User: A phenylalanine sits on a helix beside a set of strands at the site of interest on my target, a phage protein. I have a 64-residue minibinder to refine against it.

Target: MVIPGANLLRMAFGVIGTQIVRYRKFEQRVKNDQAQYVSMFGEPFDLAASVQRVRRDQYAQFNLEFQRNYVMIFANFDMVDLDRNMAGDQFLWTGRVFQLESQGSWFYQDGWGVCLAVDIGAAKLTDDGKPTF

Starting binder: SRRFRRRARRILRRTRRAQKRYVKKDYSVAIFLLFLLQLMEKIMDAGNEKAFDEIAEVAEEYFN

Computed backbone of the complex, before any changes:
Amino acid sequence: MVIPGANLLRMAFGVIGTQIVRYRKFEQRVKNDQAQYVSMFGEPFDLAASVQRVRRDQYAQFNLEFQRNYVMIFANFDMVDLDRNMAGDQFLWTGRVFQLESQGSWFYQDGWGVCLAVDIGAAKLTDDGKPTF
Amino acid sequence: SRRFRRRARRILRRTRRAQKRYVKKDYSVAIFLLFLLQLMEKIMDAGNEKAFDEIAEVAEEYFN
């Protein structure tokens, strides 16, 4: 689907603000020595994005799990490889790890998009107490 | 202005109806429209009529 209004990216960032989030791309799932599947990711990088919470009264409309917390991430996707399935990608926001949902992804050809993501747990902390993967 | 806010609220109402319709029709569009709704509400509250109208033009593509 092509969405008209090719200049939305500049307007949206000017109105809702942006922040830098630490983002990593899902690459593959592999078995470890204990026959458990673990996800492998590329090196984390900084991504300019806007993250907005999904309100609880929207959960039923999107068939979201009531016990979980969801956000939308609106991003400049020229850093995010727009030709691949972005499900499983992760980013850090507010000390939490969020994971992109495949069924909530949207892409616009001018290098921006919006995706649904779910809180999957607390971020690890560096020795200095800063959130990290 | 009062005239702008009246027009803006009407457009927001129609955008909400479209977003609701798209939840079952095209989930990715429904998420996009939810984003547009949040953006338009912030722009309306800021009183930026030009920016509101530009984004509303995008939303109007989904009213039918």
């Amino acid at each position: 689907m092509v969405i008209p209004g090719a200049n939305l990216l500049r307007m949206a960032f000017g109105v809702i603000g942006t922040q830098i989030v630490r983002y990593r791309k899902f690459e593959q799932r592999v078995k470890n020595d204990q026959a458990q599947y673990v996800s492998m990711f590329g090196e984390p990088f900084d991504l300019a994005a806007s993250v907005q919470r999904v309100r609880r009264d929207q959960y039923a409309q999107f068939n979201l799990e009531f016990q979980r917390n969801y956000v939308m991430i609106f991003a400049n996707f020229d850093m995010v490889d727009l030709d691949r399935n972005m499900a499983g990608d992760q980013f850090l926001w507010t000390g939490r790890v969020f994971q992109l949902e495949s069924q909530g992804s949207w892409f616009y050809q001018d290098g921006w998009g919006v995706c649904l993501a779910v809180d999957i747990g607390a971020a690890k902390l560096t020795d200095d107490g800063k959130p990290t993967f | 202005s009062r005239r702008f806010r009246r027009r803006a609220r009407r457009i927001l109402r129609r955008t909400r109806r479209a977003q609701k319709r798209y939840v079952k029709k095209d989930y990715s569009v429904a998420i996009f429209l939810l984003f547009l709704l949040q953006l338009m509400e912030k722009i309306m509250d800021a009183g930026n009529e030009k920016a509101f109208d530009e984004i509303a033009e995008v939303a109007e593509e989904y009213f039918n």

Model: The starting binder has no reliably predicted position on the target. Every structure and outcome here comes from computational prediction, with no binding measurements behind it.

User: Could the binder swap Lys20Tyr weaken the interaction?

Model: Unlikely; predicted binding stays similar. With either side chain at this spot in helix 1, the binder's placement is uncertain, so there are no contacts to compare. The starting design remains the current lead.

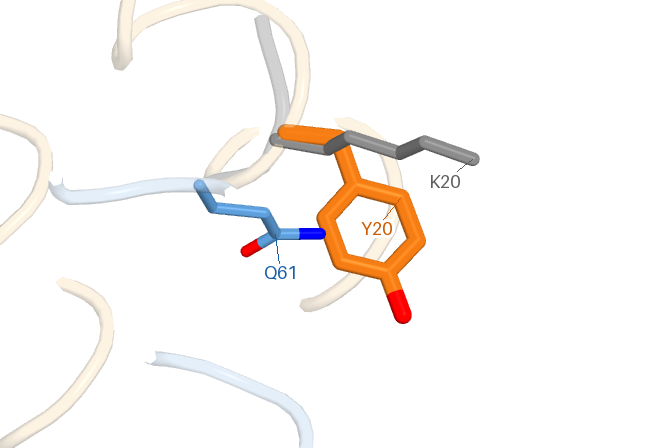
Lys20Tyr near target Gln61, with the old side chain gray, the new one orange and the target blue. The close-ups each come from a single predicted structure, whose polar contacts are dashed; the text goes by what most predictions agree on, which may be fewer bonds.

User: Tell me plainly whether Lys20His with Glu61Leu helps or harms binding.

Model: Neither, really, in the prediction. These swaps in helices 1 and 3 still leave the binder without a settled position, and neither is kept.

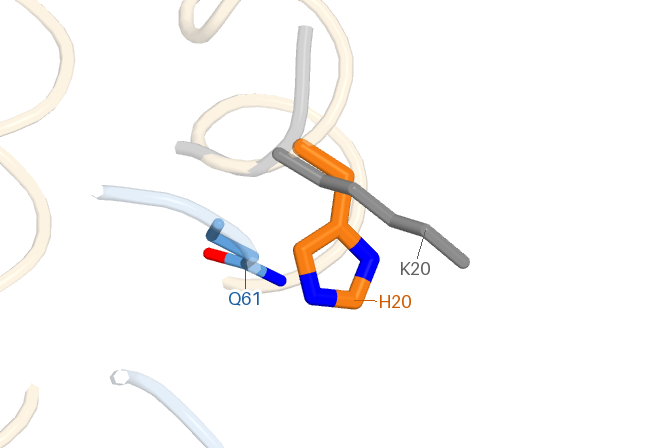
Lys20His beside target Gln61.

User: Predict the outcome of Tyr27Arg on complex formation.

Model: Complex formation is predicted to be strongly favoured. The binder now takes a defined position, with Arg27 in helix 2 lying against target Phe62 and Gly104 and hydrogen bonding to both backbones. Arginine's reach and hydrogen bond donors may help locate the helix. This becomes the current lead.

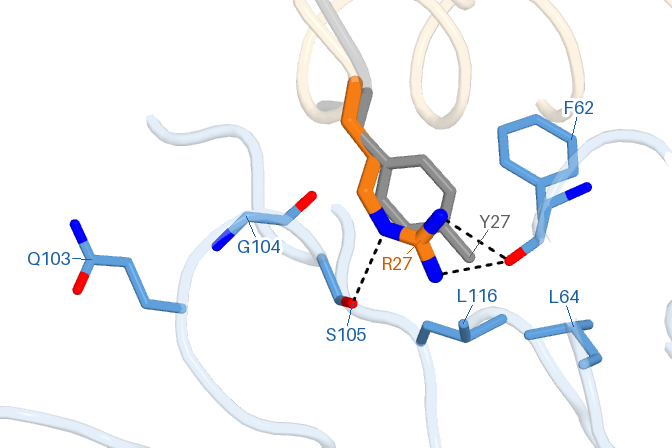
Tyr27Arg among target Phe62, Gly104 and Ser105.

User: Could Lys20Arg with Glu61Gln weaken the interaction?

Model: Unlikely; it is expected to stay similar. Arg20 grazes target Gln61, where lysine had no lasting contact, and binder position 61 finds no steady partner either way. The current lead stands.

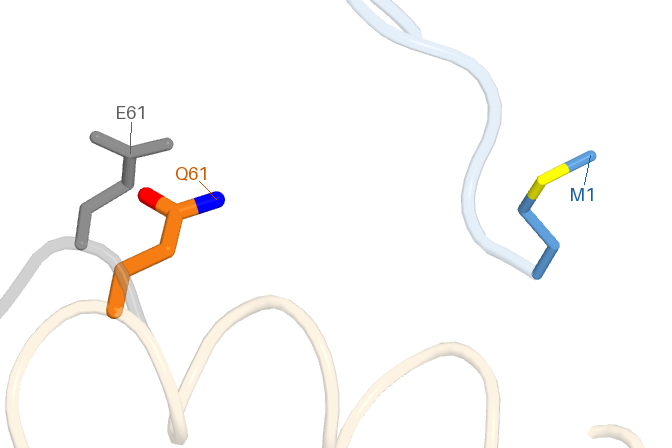
Glu61Gln near target Met1.

User: Does Ser28Tyr with Val29Trp help or harm?

Model: It harms predicted binding greatly. In helix 2, Ser28 hydrogen bonds to the backbone of target Trp106 and rests against target Phe107, which Val29 brushes. With two large rings there, the binder loses its defined position, possibly through crowding. Both swaps are dropped.

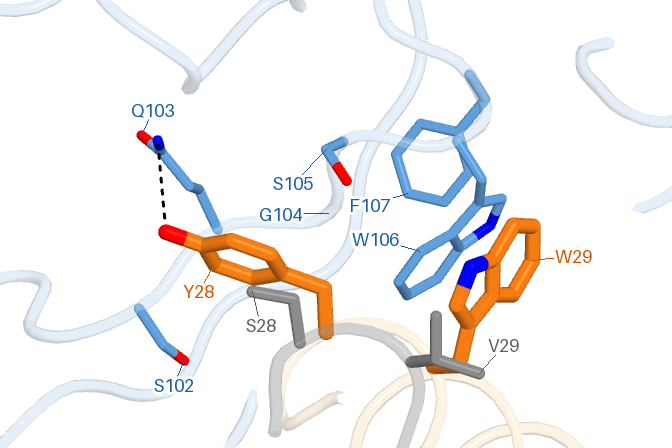
Ser28Tyr and Val29Trp beside target Trp106 and Phe107.

User: What would Gln19Met with Lys20Arg do to complex formation?

Model: It is predicted to be favoured. Position 19 in helix 1 trades a hydrogen bond to target Gln61 for contact with target Phe62, whose ring plausibly suits a flexible, nonpolar methionine. Arg20 only skims target Gln61.

Elsewhere, binder Val23 meets target Phe62 as Arg27 stops leaning on it. The backbone of binder Phe35 gains a hydrogen bond to target Gln52, and binder Gln38 gains one to the backbone of target Arg55. Both swaps enter the current lead.

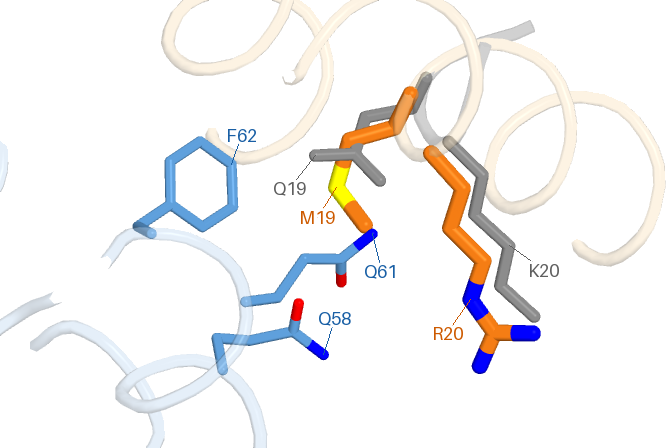
Gln19Met and Lys20Arg with target Gln58, Gln61 and Phe62.

User: Could Ser28Tyr with Val29Asn weaken the interaction?

Model: Yes, it is predicted to weaken it severely. Both original residues touch target Phe107, and Ser28 hydrogen bonds to the backbones of target Gly104 and Trp106. Afterwards the binder cannot be placed reliably. Tyr28 is common to both setbacks here, which makes it a suspect, but neither step isolates it. The pair is discarded.

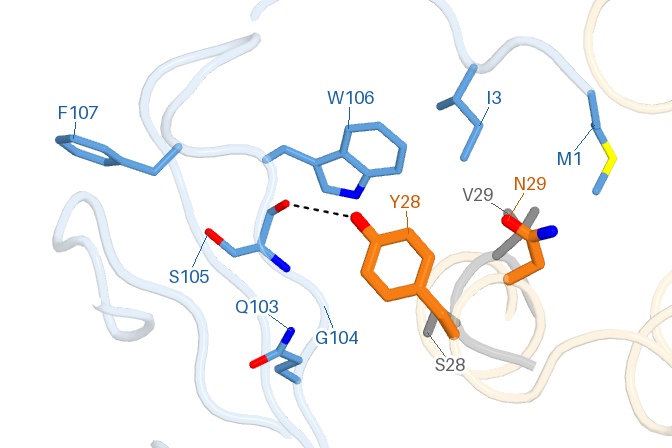
Ser28Tyr and Val29Asn near target Gly104, Trp106 and Phe107.

User: Tell me plainly whether Gln38Phe with Glu61Trp helps or harms.

Model: It harms modelled binding by a wide margin. Gln38 in helix 2 hydrogen bonds to target Gln52 and the backbones of target Arg53 and Arg55. Phenylalanine touches target Ile16 and Gln52, but its ring cannot make those bonds, a likely cost. Trp61 reaches target Met1, while binder Arg27 loses its bond to target Ser105, and Ser28 and Val29 lose their hold on target Phe107. Neither swap is kept.

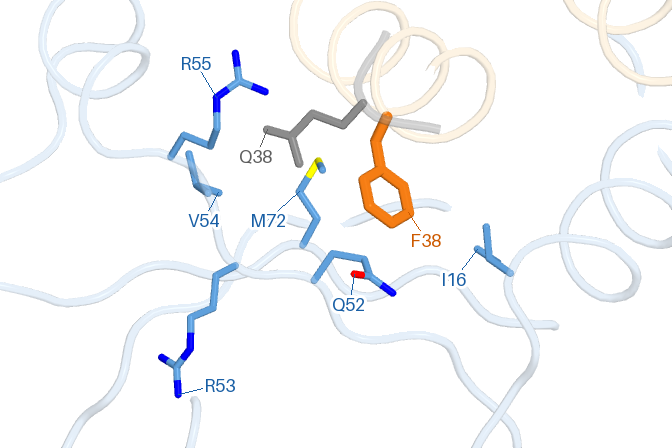
Gln38Phe among target Ile16, Gln52, Arg53 and Arg55.

User: Predict the outcome of Ala30Met with Glu61Asp.

Model: Complex formation is predicted to be strongly disfavoured. Ala30 in helix 2 sits against target Phe62, whereas binder Glu61 has no steady partner. The variant has no dependable placement, perhaps because methionine needs too much room, though this step cannot separate the swaps. The current lead is unchanged.

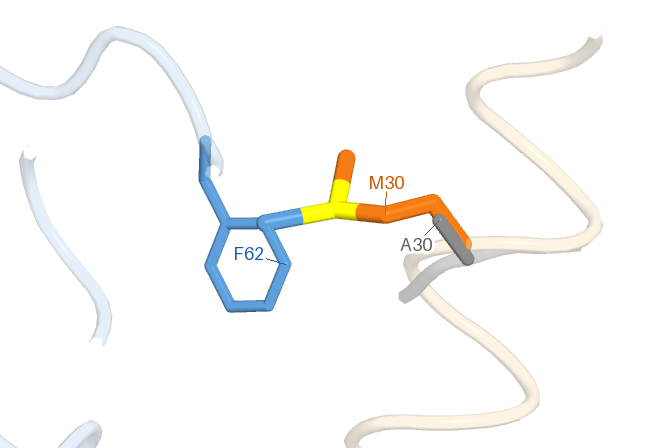
Ala30Met beside target Phe62.

User: Could Arg27Pro weaken the interaction?

Model: Yes, predicted binding falls sharply. Arg27 hydrogen bonds to target Ser105 and the backbone of target Phe62, while proline merely grazes that serine. Proline cannot donate hydrogen bonds and constrains the backbone, either of which could matter. A new contact between binder Val58 and target Pro4 does not compensate, so Arg27 stays.

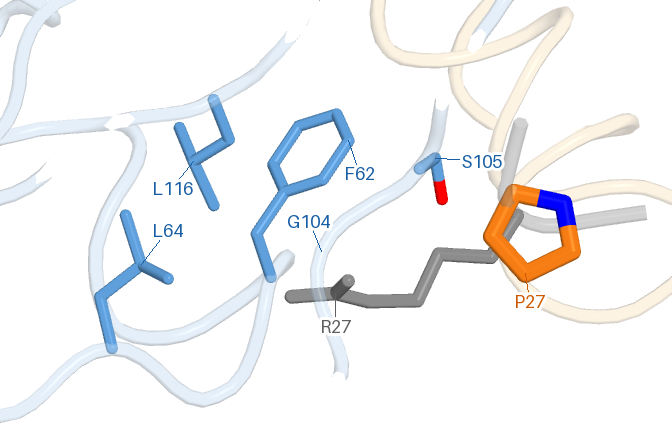
Arg27Pro with target Phe62, Gly104 and Ser105.

User: Does Ala30Gly help or harm?

Model: Neither, according to the prediction. Losing the methyl group leaves only a faint touch on target Phe62, which suggests that alanine's contact contributes little. The current lead keeps Ala30.

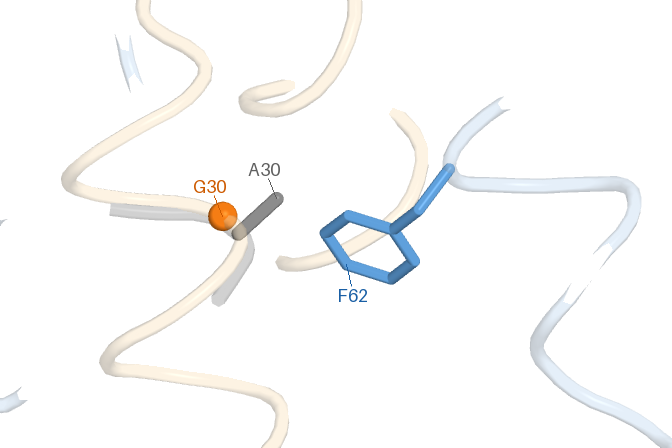
Ala30Gly next to target Phe62.

User: How would Arg20Lys affect complex formation?

Model: It is predicted to leave it unaffected. Both positively charged side chains just brush target Gln61. Since this undoes half of the earlier helix 1 pair at no clear cost, Met19 probably supplied that gain. Arg20 remains.

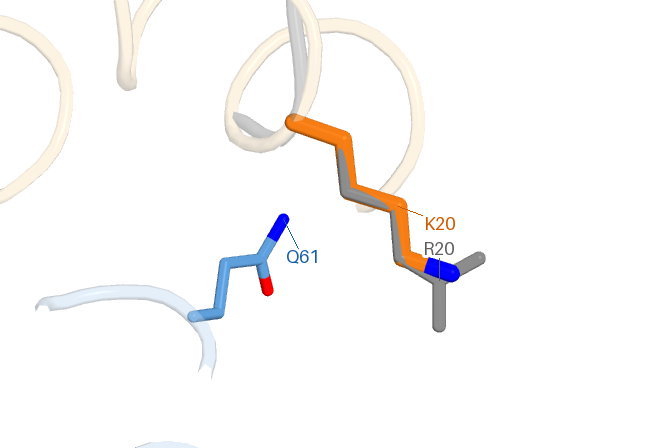
Arg20Lys near target Gln61.

User: Could Arg27Tyr with Glu61Gln weaken the interaction?

Model: Unlikely; computed binding stays similar. Tyr27 keeps the hydrogen bond to the backbone of target Phe62, loses the one to target Ser105, and lies against both residues. Binder Ser28 gains a backbone-to-backbone bond with target Gly104 and contact with target Trp106, and binder Ile31 meets target Met72. The new Gln61 skims target Val2. Arginine thus seems dispensable in this background, but the current lead stands.

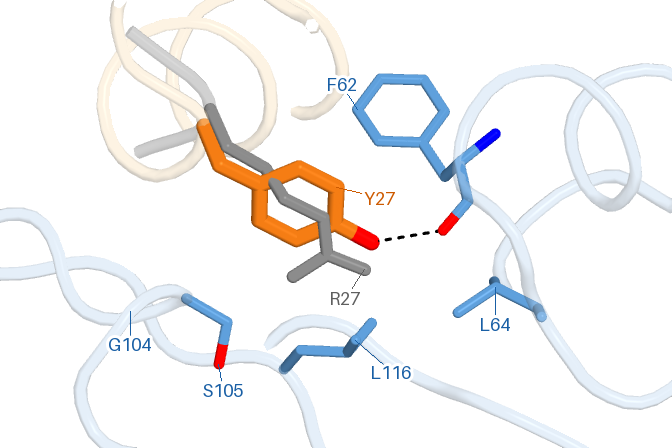
Arg27Tyr among target Phe62, Gly104 and Ser105.

User: Tell me plainly whether Glu57Arg helps or harms.

Model: Neither, really, as modelled. Glu57 in helix 3 scarcely reaches target Met1, and arginine finds no lasting contact. The position appears too peripheral for this charge reversal to matter, and the swap is left out.

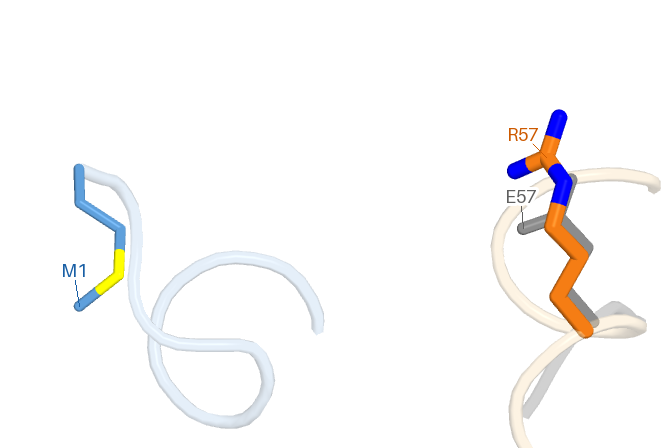
Glu57Arg near target Met1.

User: Predict the outcome of Ala30Leu on complex formation.

Model: It is predicted to be heavily disfavoured. Where alanine fits against target Phe62, leucine leaves the binder with no settled position. With glycine tolerated and the methionine variant also faring badly, the likely explanation is a gap that admits only small residues. Ala30 stays.

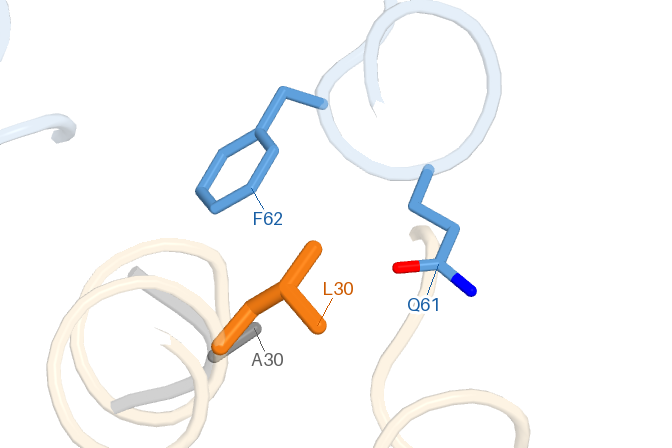
Ala30Leu beside target Gln61 and Phe62.

User: Could Arg27Tyr with Tyr62Phe weaken the interaction?

Model: Unlikely; it is predicted to strengthen it. In helix 3, binder Tyr62 only brushes target Phe107, whereas phenylalanine settles against target Ile3, a nonpolar partner that may suit a ring without a hydroxyl. Tyr27 again rests against target Phe62 and Ser105, bonding only to the former's backbone, and the added contacts of binder Ser28 and Ile31 return.

Because Arg27Tyr was neutral alongside Glu61Gln, Tyr62Phe may make the difference, but it is not tested alone. Both swaps join the current lead.

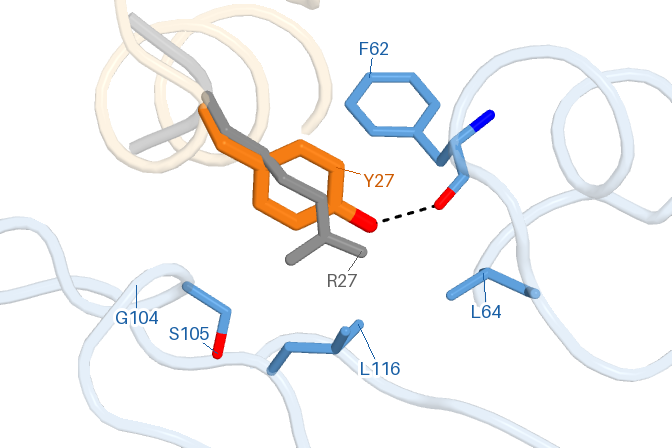
Arg27Tyr with target Phe62, Leu64 and Ser105.

User: Does Met19Arg with Val29Ala help or harm?

Model: It does great harm to predicted binding. Met19 contacts target Phe62 and Val29 contacts target Phe107, and after the swaps the binder's position becomes uncertain. Putting a charge by one ring or trimming the nonpolar contact with the other could each be responsible. Neither is carried forward.

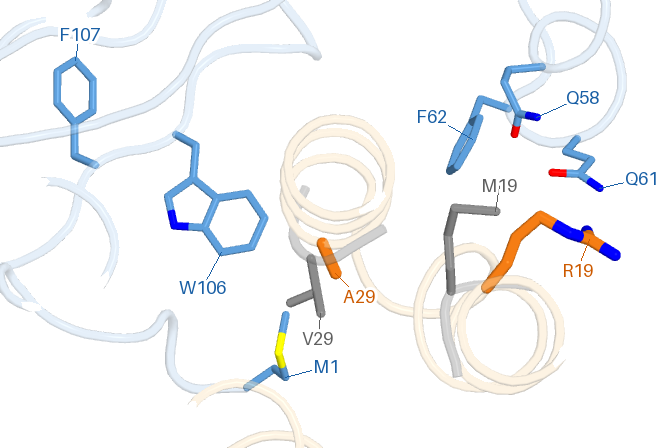
Met19Arg and Val29Ala with target Gln61, Phe62 and Phe107.

User: Predict the outcome of Arg20His with Phe35Leu.

Model: Complex formation is predicted to be disfavoured. His20 keeps arginine's contact with target Gln61 and adds a hydrogen bond. Leu35 in helix 2 still meets target Met72, Phe74 and Val114, but loses both the contact and the backbone hydrogen bond that Phe35 makes with target Gln52.

Binder Gln38 also loses its bond to the backbone of target Arg55, while binder Leu39 and Glu61 part from target Ala12 and Met1, respectively. The smaller leucine may seat the helix less well, although the swaps are not separated. The current lead holds.

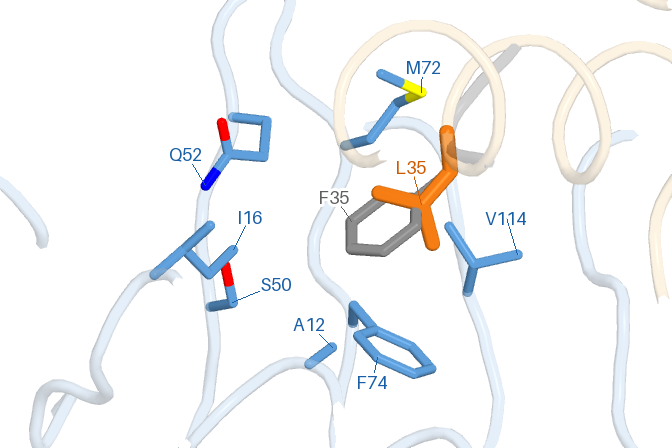
Phe35Leu among target Gln52, Met72, Phe74 and Val114.

User: Which design comes out best overall?

Model: The one carrying Gln19Met, Lys20Arg and Tyr62Phe, with position 27 back at its original tyrosine. It is predicted to bind far better than the start, with a confidently modelled interface.

Final binder: SRRFRRRARRILRRTRRAMRRYVKKDYSVAIFLLFLLQLMEKIMDAGNEKAFDEIAEVAEEFFN

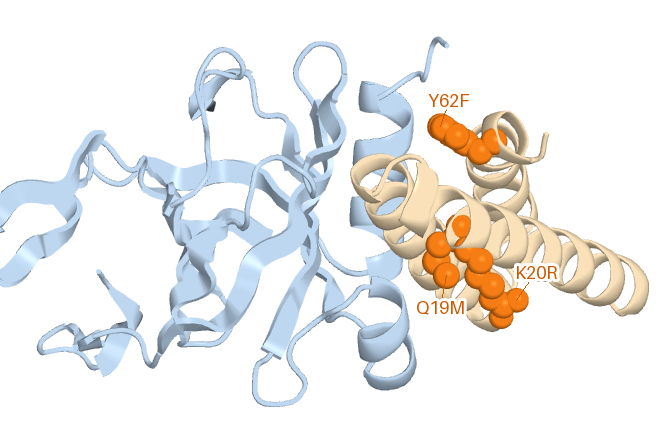
The whole final complex, with the target pale blue, the binder pale orange and the side chains that differ from the start as orange spheres.

User: What does this target want from a binder?

Model: The predictions favour a largely nonpolar face on helix 2. Binder Ile31, Phe32, Leu34 and Phe35 cover target strand residues including Met72, Phe74, Phe107 and Val114, while binder Leu36, Leu39 and Ile43 meet the target's helical residues from Leu8 to Ile16. Of these binder positions only 35 was varied, so the rest are supported by modelled contacts alone.

Around target Phe62, the predictions favour methionine at binder position 19, a small residue at 30, and tyrosine or arginine at 27 to hydrogen bond with the target backbone, though tyrosine sufficed only once helix 1 had changed. They also favour keeping binder Ser28 and Val29 beside target Phe107, and a polar Gln38 facing target Gln52, Arg53 and Arg55. Phenylalanine at binder position 62 probably helps by reaching target Ile3, whereas positions 20 and 57 appear tolerant.

The clearest things to avoid are proline at 27 and bulk at 30. On the evidence of paired swaps, the predictions also disfavour rings at 28 and 38, arginine at 19 with alanine at 29, and a smaller side chain at 35.